Student: Which surface of the target does this binder cover? The target is a prophage protein: MKEVKTMLKVTKTRQTTAEFIVIEDKQEKLVKTTVINTGADAVSTVFETLHEPELYAKNRRDMRKHEQELRELRYKIEDEILAELEAENAETD

The starting design is a 91-residue minibinder: GPPPRRVTFEMPVPFPLPKKLLDEEGRYNRPGRQQGPDGRWYDLDLTLTRLDDGRVTLRVEMPDVPDDVSDAEALRIMRLAAENFVAILSQ

A model of the two together, with the target as the first chain:
Amino acid sequence: MKEVKTMLKVTKTRQTTAEFIVIEDKQEKLVKTTVINTGADAVSTVFETLHEPELYAKNRRDMRKHEQELRELRYKIEDEILAELEAENAETD
Amino acid sequence: GPPPRRVTFEMPVPFPLPKKLLDEEGRYNRPGRQQGPDGRWYDLDLTLTRLDDGRVTLRVEMPDVPDDVSDAEALRIMRLAAENFVAILSQ
């Protein structure tokens, strides 16, 4: 009788959605949405749509600060995935 | 090489769109961009249109496809962008 083998193959990906919001006259206005897809190889691709170009321009300094914060978050996510990948490679031997 | 190219991708939005993204004429038109696998950014026009029967279509357009990018690759990038935008709409 032939031997049957099984395995569990896990692939982790992460999607991060970020909303850039301006509060004007106590109303939240969605200025930009950014989607970051980070693959199991820790490579990220980005999609974004700019809903309110004029409001972005009026608040450019804050928008750029938030873009920096999001970039740092992306790096943290990439590093976490790399650490998990390295741990998995060490286990396969 | 091939003539200057504009590539368009259209798909239905497969769910009701209850948010008030659409203007009084039933349209949303805004710029977007998608990073391709080559790391390059691709500028896109994103259009939502409410049809007469109430269904919504998404149109993604790349108005100036780079000479070194095939139509097939442009469509792949635009399909990825459409998937990302639909995910935003479904939240």

Tutor: It covers the edge and one face of a beta sheet. The binder's second strand pairs with the target's backbone at Val46, Glu48 and Leu50. Its helix lies across the sheet, where binder Ala81, Asn84, Phe85 and Ile88 gather around target Phe47, joined by Gln34 and Leu46 from the binder's strands. Every structure and outcome here is a computed prediction, with no binding measurements behind it. Each mutant is built on and compared with the template, meaning the best design so far.

Student: What is the predicted binding consequence of A87V?

Tutor: Improvement. On the binder's helix, Ala87 only grazes target Gln15, whereas valine rests against it. The two extra methyl groups probably fill a small gap. A87V joins the template.

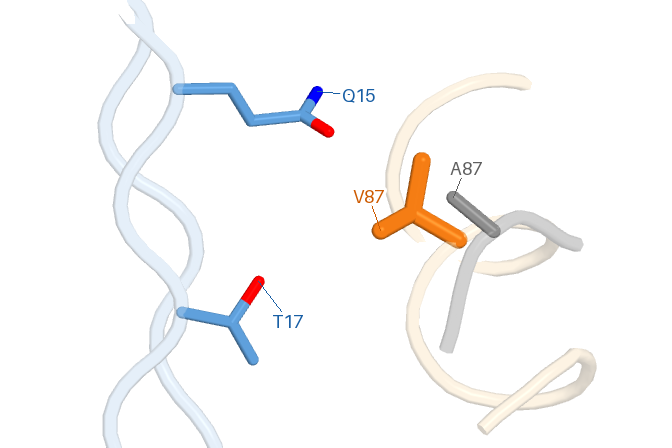
A87V beside target Gln15 and Thr17, with the old side chain gray, the new one orange and target residues blue. These views use one predicted model apiece and draw its polar contacts as dashes; only those that persist from model to model count as bonds in the text.

Student: Would R33E count as an affinity-maturing change?

Tutor: No, it is predicted to erode affinity severely. Arg33, on the binder's second strand, pairs backbones with target Glu48 and forms a salt bridge to it. With glutamate there, the binder cannot be placed reliably, plausibly because two negative charges would face each other.

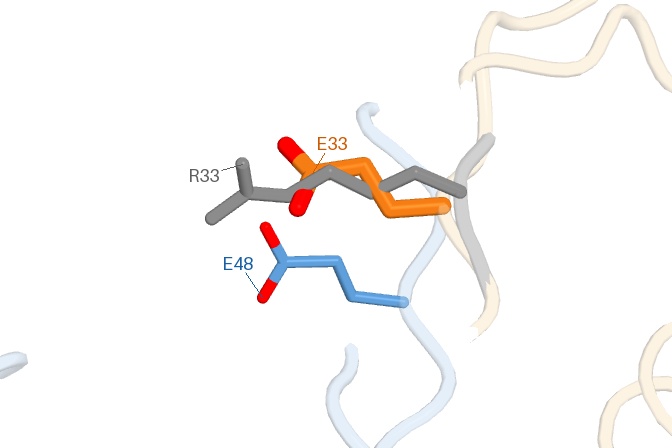
R33E laid onto the template's pose, with target Glu48.

Student: E25Q+G26D would impair recognition of the target. True?

Tutor: True, predicted recognition suffers. Neither binder position, 25 in a loop or 26 in the second strand, keeps steady contact with the target before or after. Nearby, though, hydrogen bonds disappear between binder Tyr28 and target Thr49, and between binder Pro31 and target Leu50. Losing a flexible glycine might distort the strand, but neither change is tested alone.

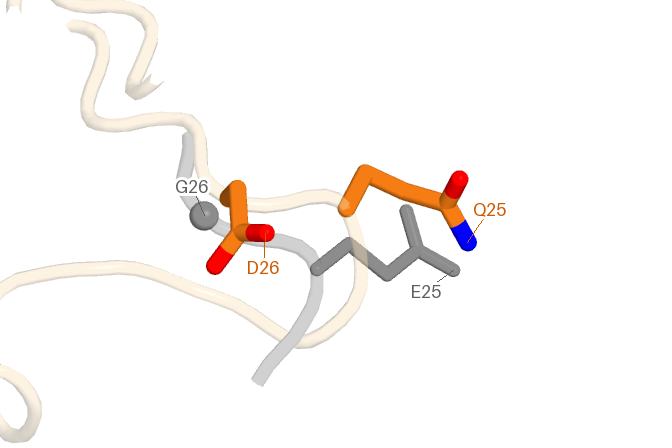
E25Q+G26D, with the old binder laid onto the new pose and no target residue near enough to draw.

Student: Hypothetically, would Q35F make binding worse or better?

Tutor: Worse, as modelled. Like glutamine, phenylalanine at this binder strand position pairs backbones with target Val46 and leans against it. The contacts leave the decline unexplained.

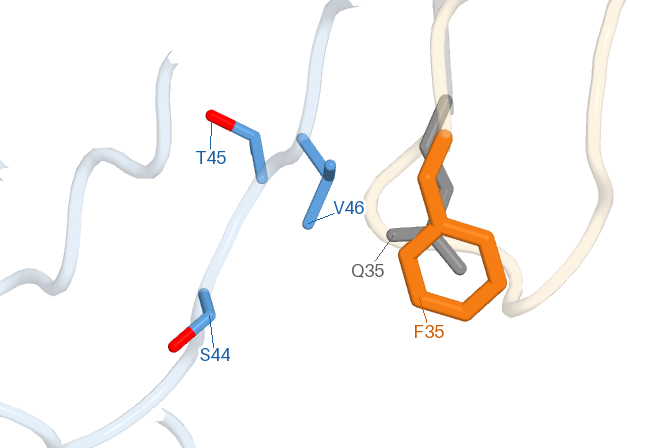
Q35F with target Ser44, Thr45 and Val46.

Student: How would you sum up the effect of N84H?

Tutor: A steep predicted decline. Asn84 on the binder's helix hydrogen-bonds to target Asn37 and touches target Val35 and Phe47. Histidine does all the same things, so the contacts offer no cause. Its rigid ring may simply fit less comfortably.

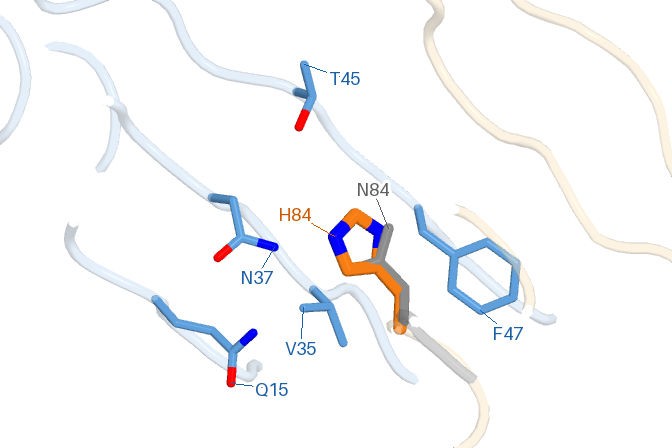
N84H among target Val35, Asn37 and Phe47.

Student: Does G32K+N84Y mature affinity?

Tutor: No, expected affinity falls sharply, and no dependable complex emerges. Binder Gly32 lightly brushes target Glu48 and Thr49, so lysine might crowd the paired strands. Tyrosine puts a still larger ring at binder position 84. Either change could be responsible.

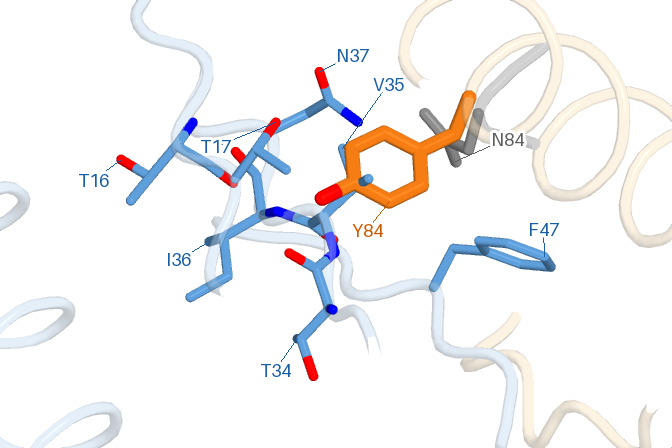
N84Y laid onto the template's pose, near target Val35, Asn37 and Phe47.

Student: Is it true that Q34M+N84M impairs recognition?

Tutor: Not true; predicted recognition stays about steady. Binder Met34 gives up glutamine's hydrogen bond to the target's Val46 backbone, keeps Phe47 and reaches Thr45. Binder Met84 trades its hydrogen bond to target Asn37 for packing there and on Val46. Elsewhere, binder Gln35 and Pro37 gain contacts with target Arg74 and Thr45, respectively, while binder Arg33 loses its packing against target Glu48. Gains and losses seem to cancel, and the template stands.

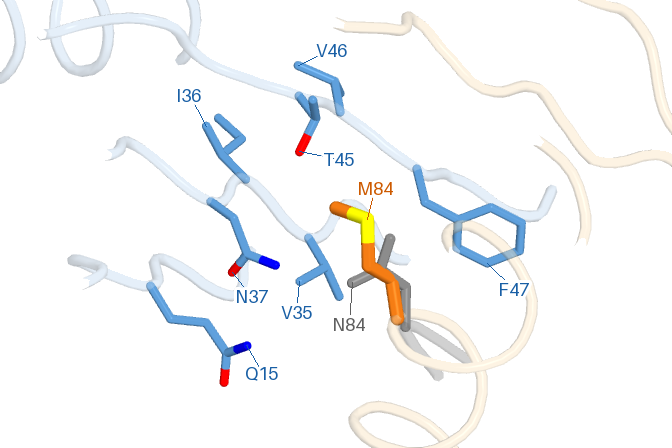
N84M with target Val35, Asn37, Val46 and Phe47.

Student: Would A81Q+Q91S bind worse or better?

Tutor: Much worse, by prediction, with no trustworthy docking arrangement. Ala81 on the binder's helix sits against target Phe47, while Gln91, at the binder's tip, hardly reaches target Thr17. Crowding of Phe47 by glutamine is the likelier cause, though the pair cannot establish that.

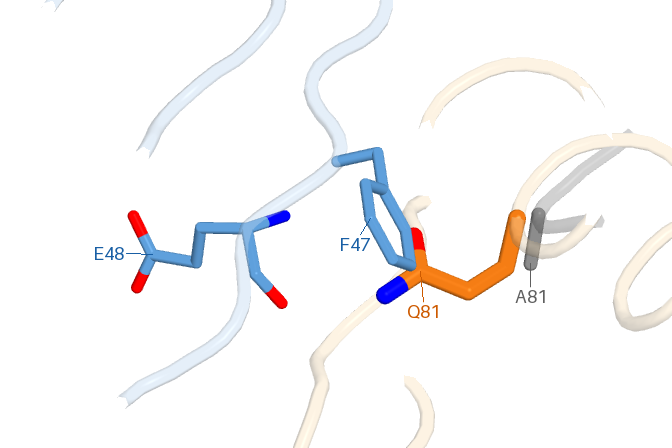
A81Q laid onto the template's pose, with target Phe47 and Glu48.

Student: Briefly, what does R33K+I88R do to binding?

Tutor: It brings a large computed decline, leaving the binder's placement uncertain. Lysine keeps the positive charge facing target Glu48, though with less reach. Ile88 on the binder's helix nestles among target Thr33, Val35 and Phe47, where arginine would probably bury a charge in largely nonpolar surroundings. Both changes may contribute.

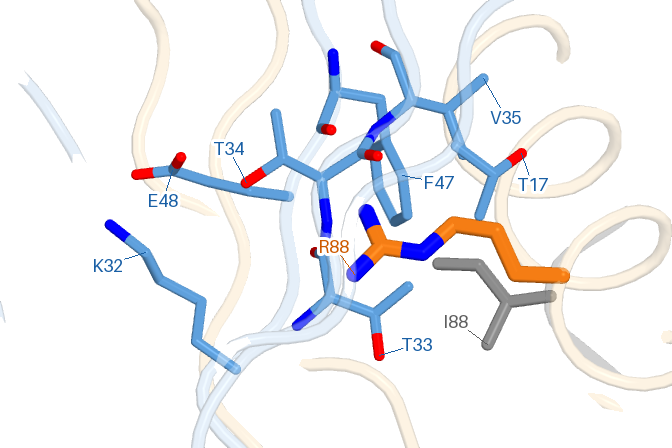
I88R laid onto the template's pose, near target Thr33, Val35 and Phe47.

Student: Would you call R30T+A81I affinity-maturing?

Tutor: No, modelled affinity erodes badly, and no convincing bound position remains. Arg30, on the binder's pairing strand, lies along target His51 and hydrogen-bonds to its backbone, which threonine may be too short to do. Isoleucine also adds bulk beside target Phe47. Both mutants that enlarge binder Ala81 fare poorly, but each carries a second change.

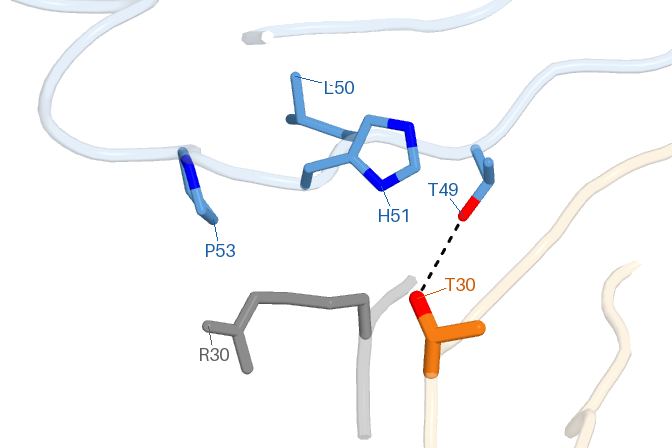
R30T with target Thr49, Leu50, His51 and Pro53.

Student: Suppose I say G36T+F85Y impairs recognition. True?

Tutor: Not true; recognition is predicted to improve greatly. On the binder's strand, Thr36 skims target Ser44 and Thr45, where glycine has no steady contact. On its helix, Tyr85 covers target Phe47 and Thr49 as phenylalanine does. Binder Gln35 gains a hydrogen bond to target Arg74, and binder Pro37 settles onto target Val43 and Thr45. Meanwhile, binder Tyr28 loses its hydrogen bonds to target Thr49 and His51, and binder Asn84 leaves target Val35.

Threonine suits beta strands better than glycine and may steady this one, but the credit belongs to the pair. Both enter the template.

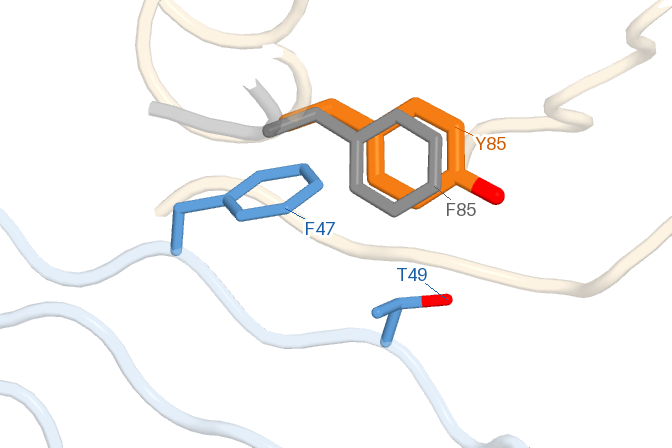
F85Y with target Phe47 and Thr49.

Student: Would Q35M+P37K leave this binder worse or better at binding?

Tutor: Better, in the prediction. Binder Met35 retains the backbone pairing and packing with target Val46 but loses the hydrogen bond to target Arg74. In the following binder loop, Lys37 keeps proline's contact with target Val43, drops Thr45 and forms a salt bridge with target Asp41. That charge pairing may outweigh the losses, although its share is not isolated. Both changes are carried forward.

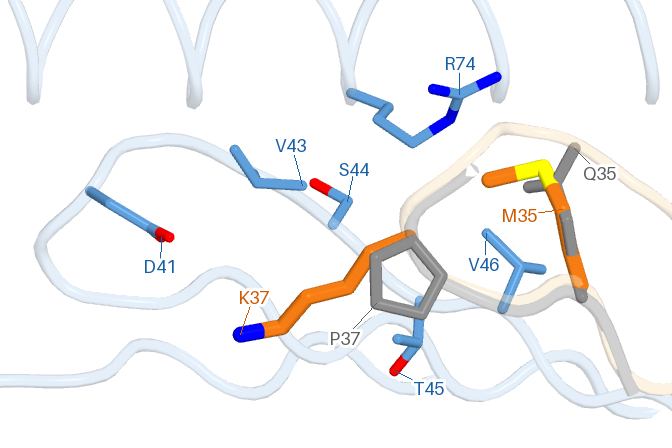
Q35M+P37K with target Asp41, Val43, Thr45, Val46 and Arg74.

Student: What is the short verdict on R33V+L46I?

Tutor: A major predicted decline, without a credible bound arrangement. Valine cannot make binder Arg33's salt bridge to target Glu48. Leu46, on the binder's third strand, touches target Phe47, and isoleucine's different branching could disturb that fit too.

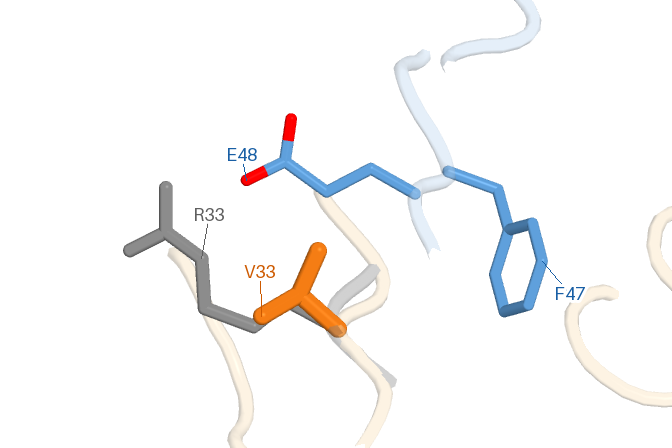
R33V laid onto the template's pose, with target Phe47 and Glu48.

Student: Is I88V an affinity-maturing change?

Tutor: No, predicted affinity stays roughly flat. The shorter binder side chain still meets target Thr33 and Phe47, and exchanges Val35 for Thr49. This patch apparently accepts either branched, nonpolar residue. The template keeps isoleucine.

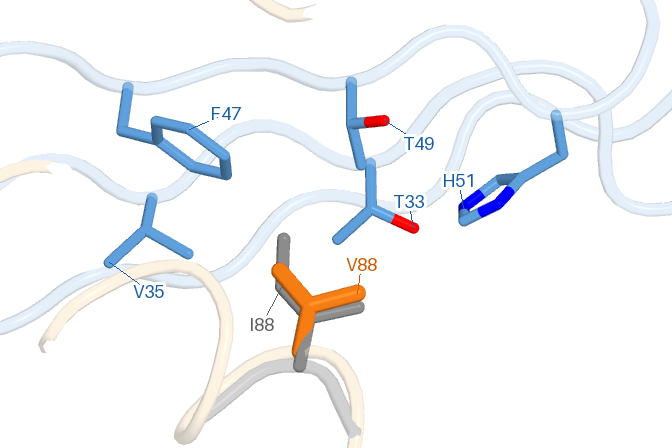
I88V among target Thr33, Val35, Phe47 and Thr49.

Student: R30Q+R33Q would impair recognition. Is that so?

Tutor: Yes, recognition is expected to weaken. Binder Gln30 stays engaged, touching target Thr49 and hydrogen-bonding to target His51 and the Leu50 backbone. Binder Gln33 keeps the backbone pairing with target Glu48 but lacks the salt bridge. That loss may explain the decline, despite added packing of binder Asn84 on target Val35 and binder Val87 on target Gln15.

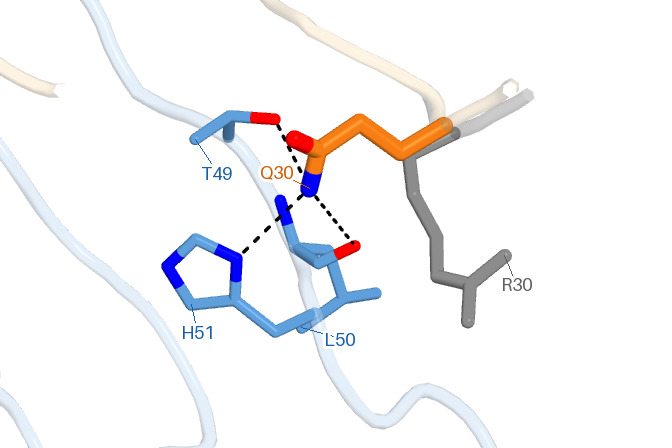
R30Q with target Thr49, Leu50 and His51.

Student: Hypothetically, is binding worse or better with I88Q+Q91R?

Tutor: Far worse, as computed. Binder Gln88 keeps target Thr33 and hydrogen-bonds to Thr49 but loses Val35 and Phe47. Binder Arg91 gains a hydrogen bond to target Thr17. Target Thr49, however, loses its hydrogen bond with binder Pro31 and its packing with binder Tyr85. The new polar contacts seem a poor exchange for the nonpolar fit.

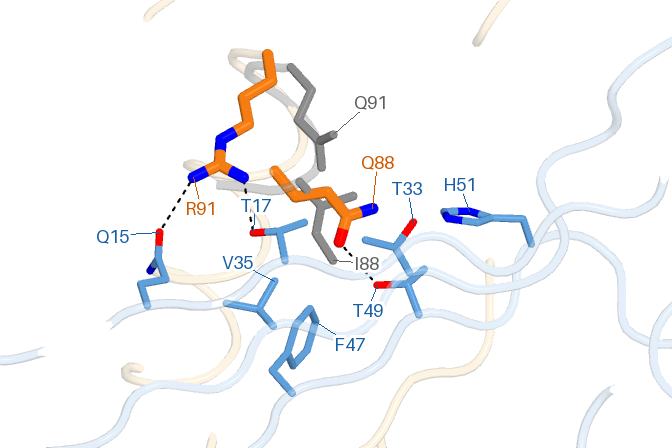
I88Q+Q91R with target Thr17, Thr33, Val35, Phe47 and Thr49.

Student: Which design comes out best overall?

Tutor: The one carrying A87V, G36T+F85Y and Q35M+P37K. Its interface is confidently modelled, and it is predicted to bind far better than the start. Its sequence is: GPPPRRVTFEMPVPFPLPKKLLDEEGRYNRPGRQMTKDGRWYDLDLTLTRLDDGRVTLRVEMPDVPDDVSDAEALRIMRLAAENYVVILSQ

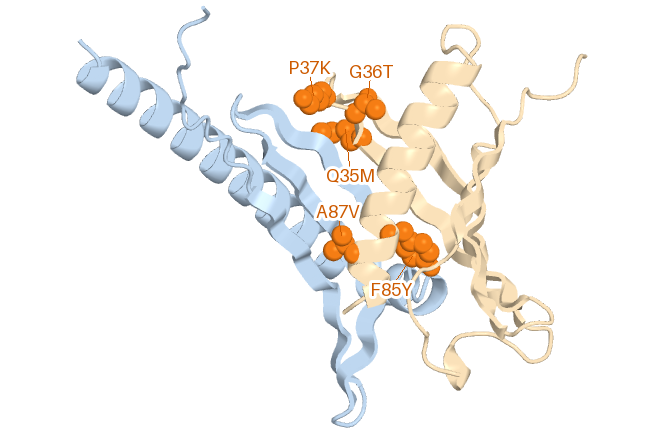
The final complex, with the target pale blue, the binder pale orange and side chains that differ from the start as orange spheres.

Student: So what does this target want from a binder?

Tutor: The predictions favor a strand paired along the sheet's edge and a close fit around target Phe47. Binder Pro31, Arg33 and Met35 supply the backbone pairing, while binder Arg30 reaches target His51. Positive side chains suit the target's acids: Arg33 opposite Glu48 and, on the evidence of a paired change, Lys37 opposite Asp41.

Around target Phe47, they favor keeping binder Gln34 and Leu46, with a small residue at 81, asparagine or perhaps flexible methionine at 84, an aromatic at 85, and isoleucine or valine at 88. Binder Tyr85 together with Thr36 gives the largest predicted gain, and valine beats alanine at 87.

They argue against a negative charge at binder position 33, phenylalanine at 35 and rings at 84. Less certainly, because these changes come in pairs, they also discourage bulk at 81, polar or charged side chains at 88, shortening binder Arg30, and replacing binder Gly26 or Gly32.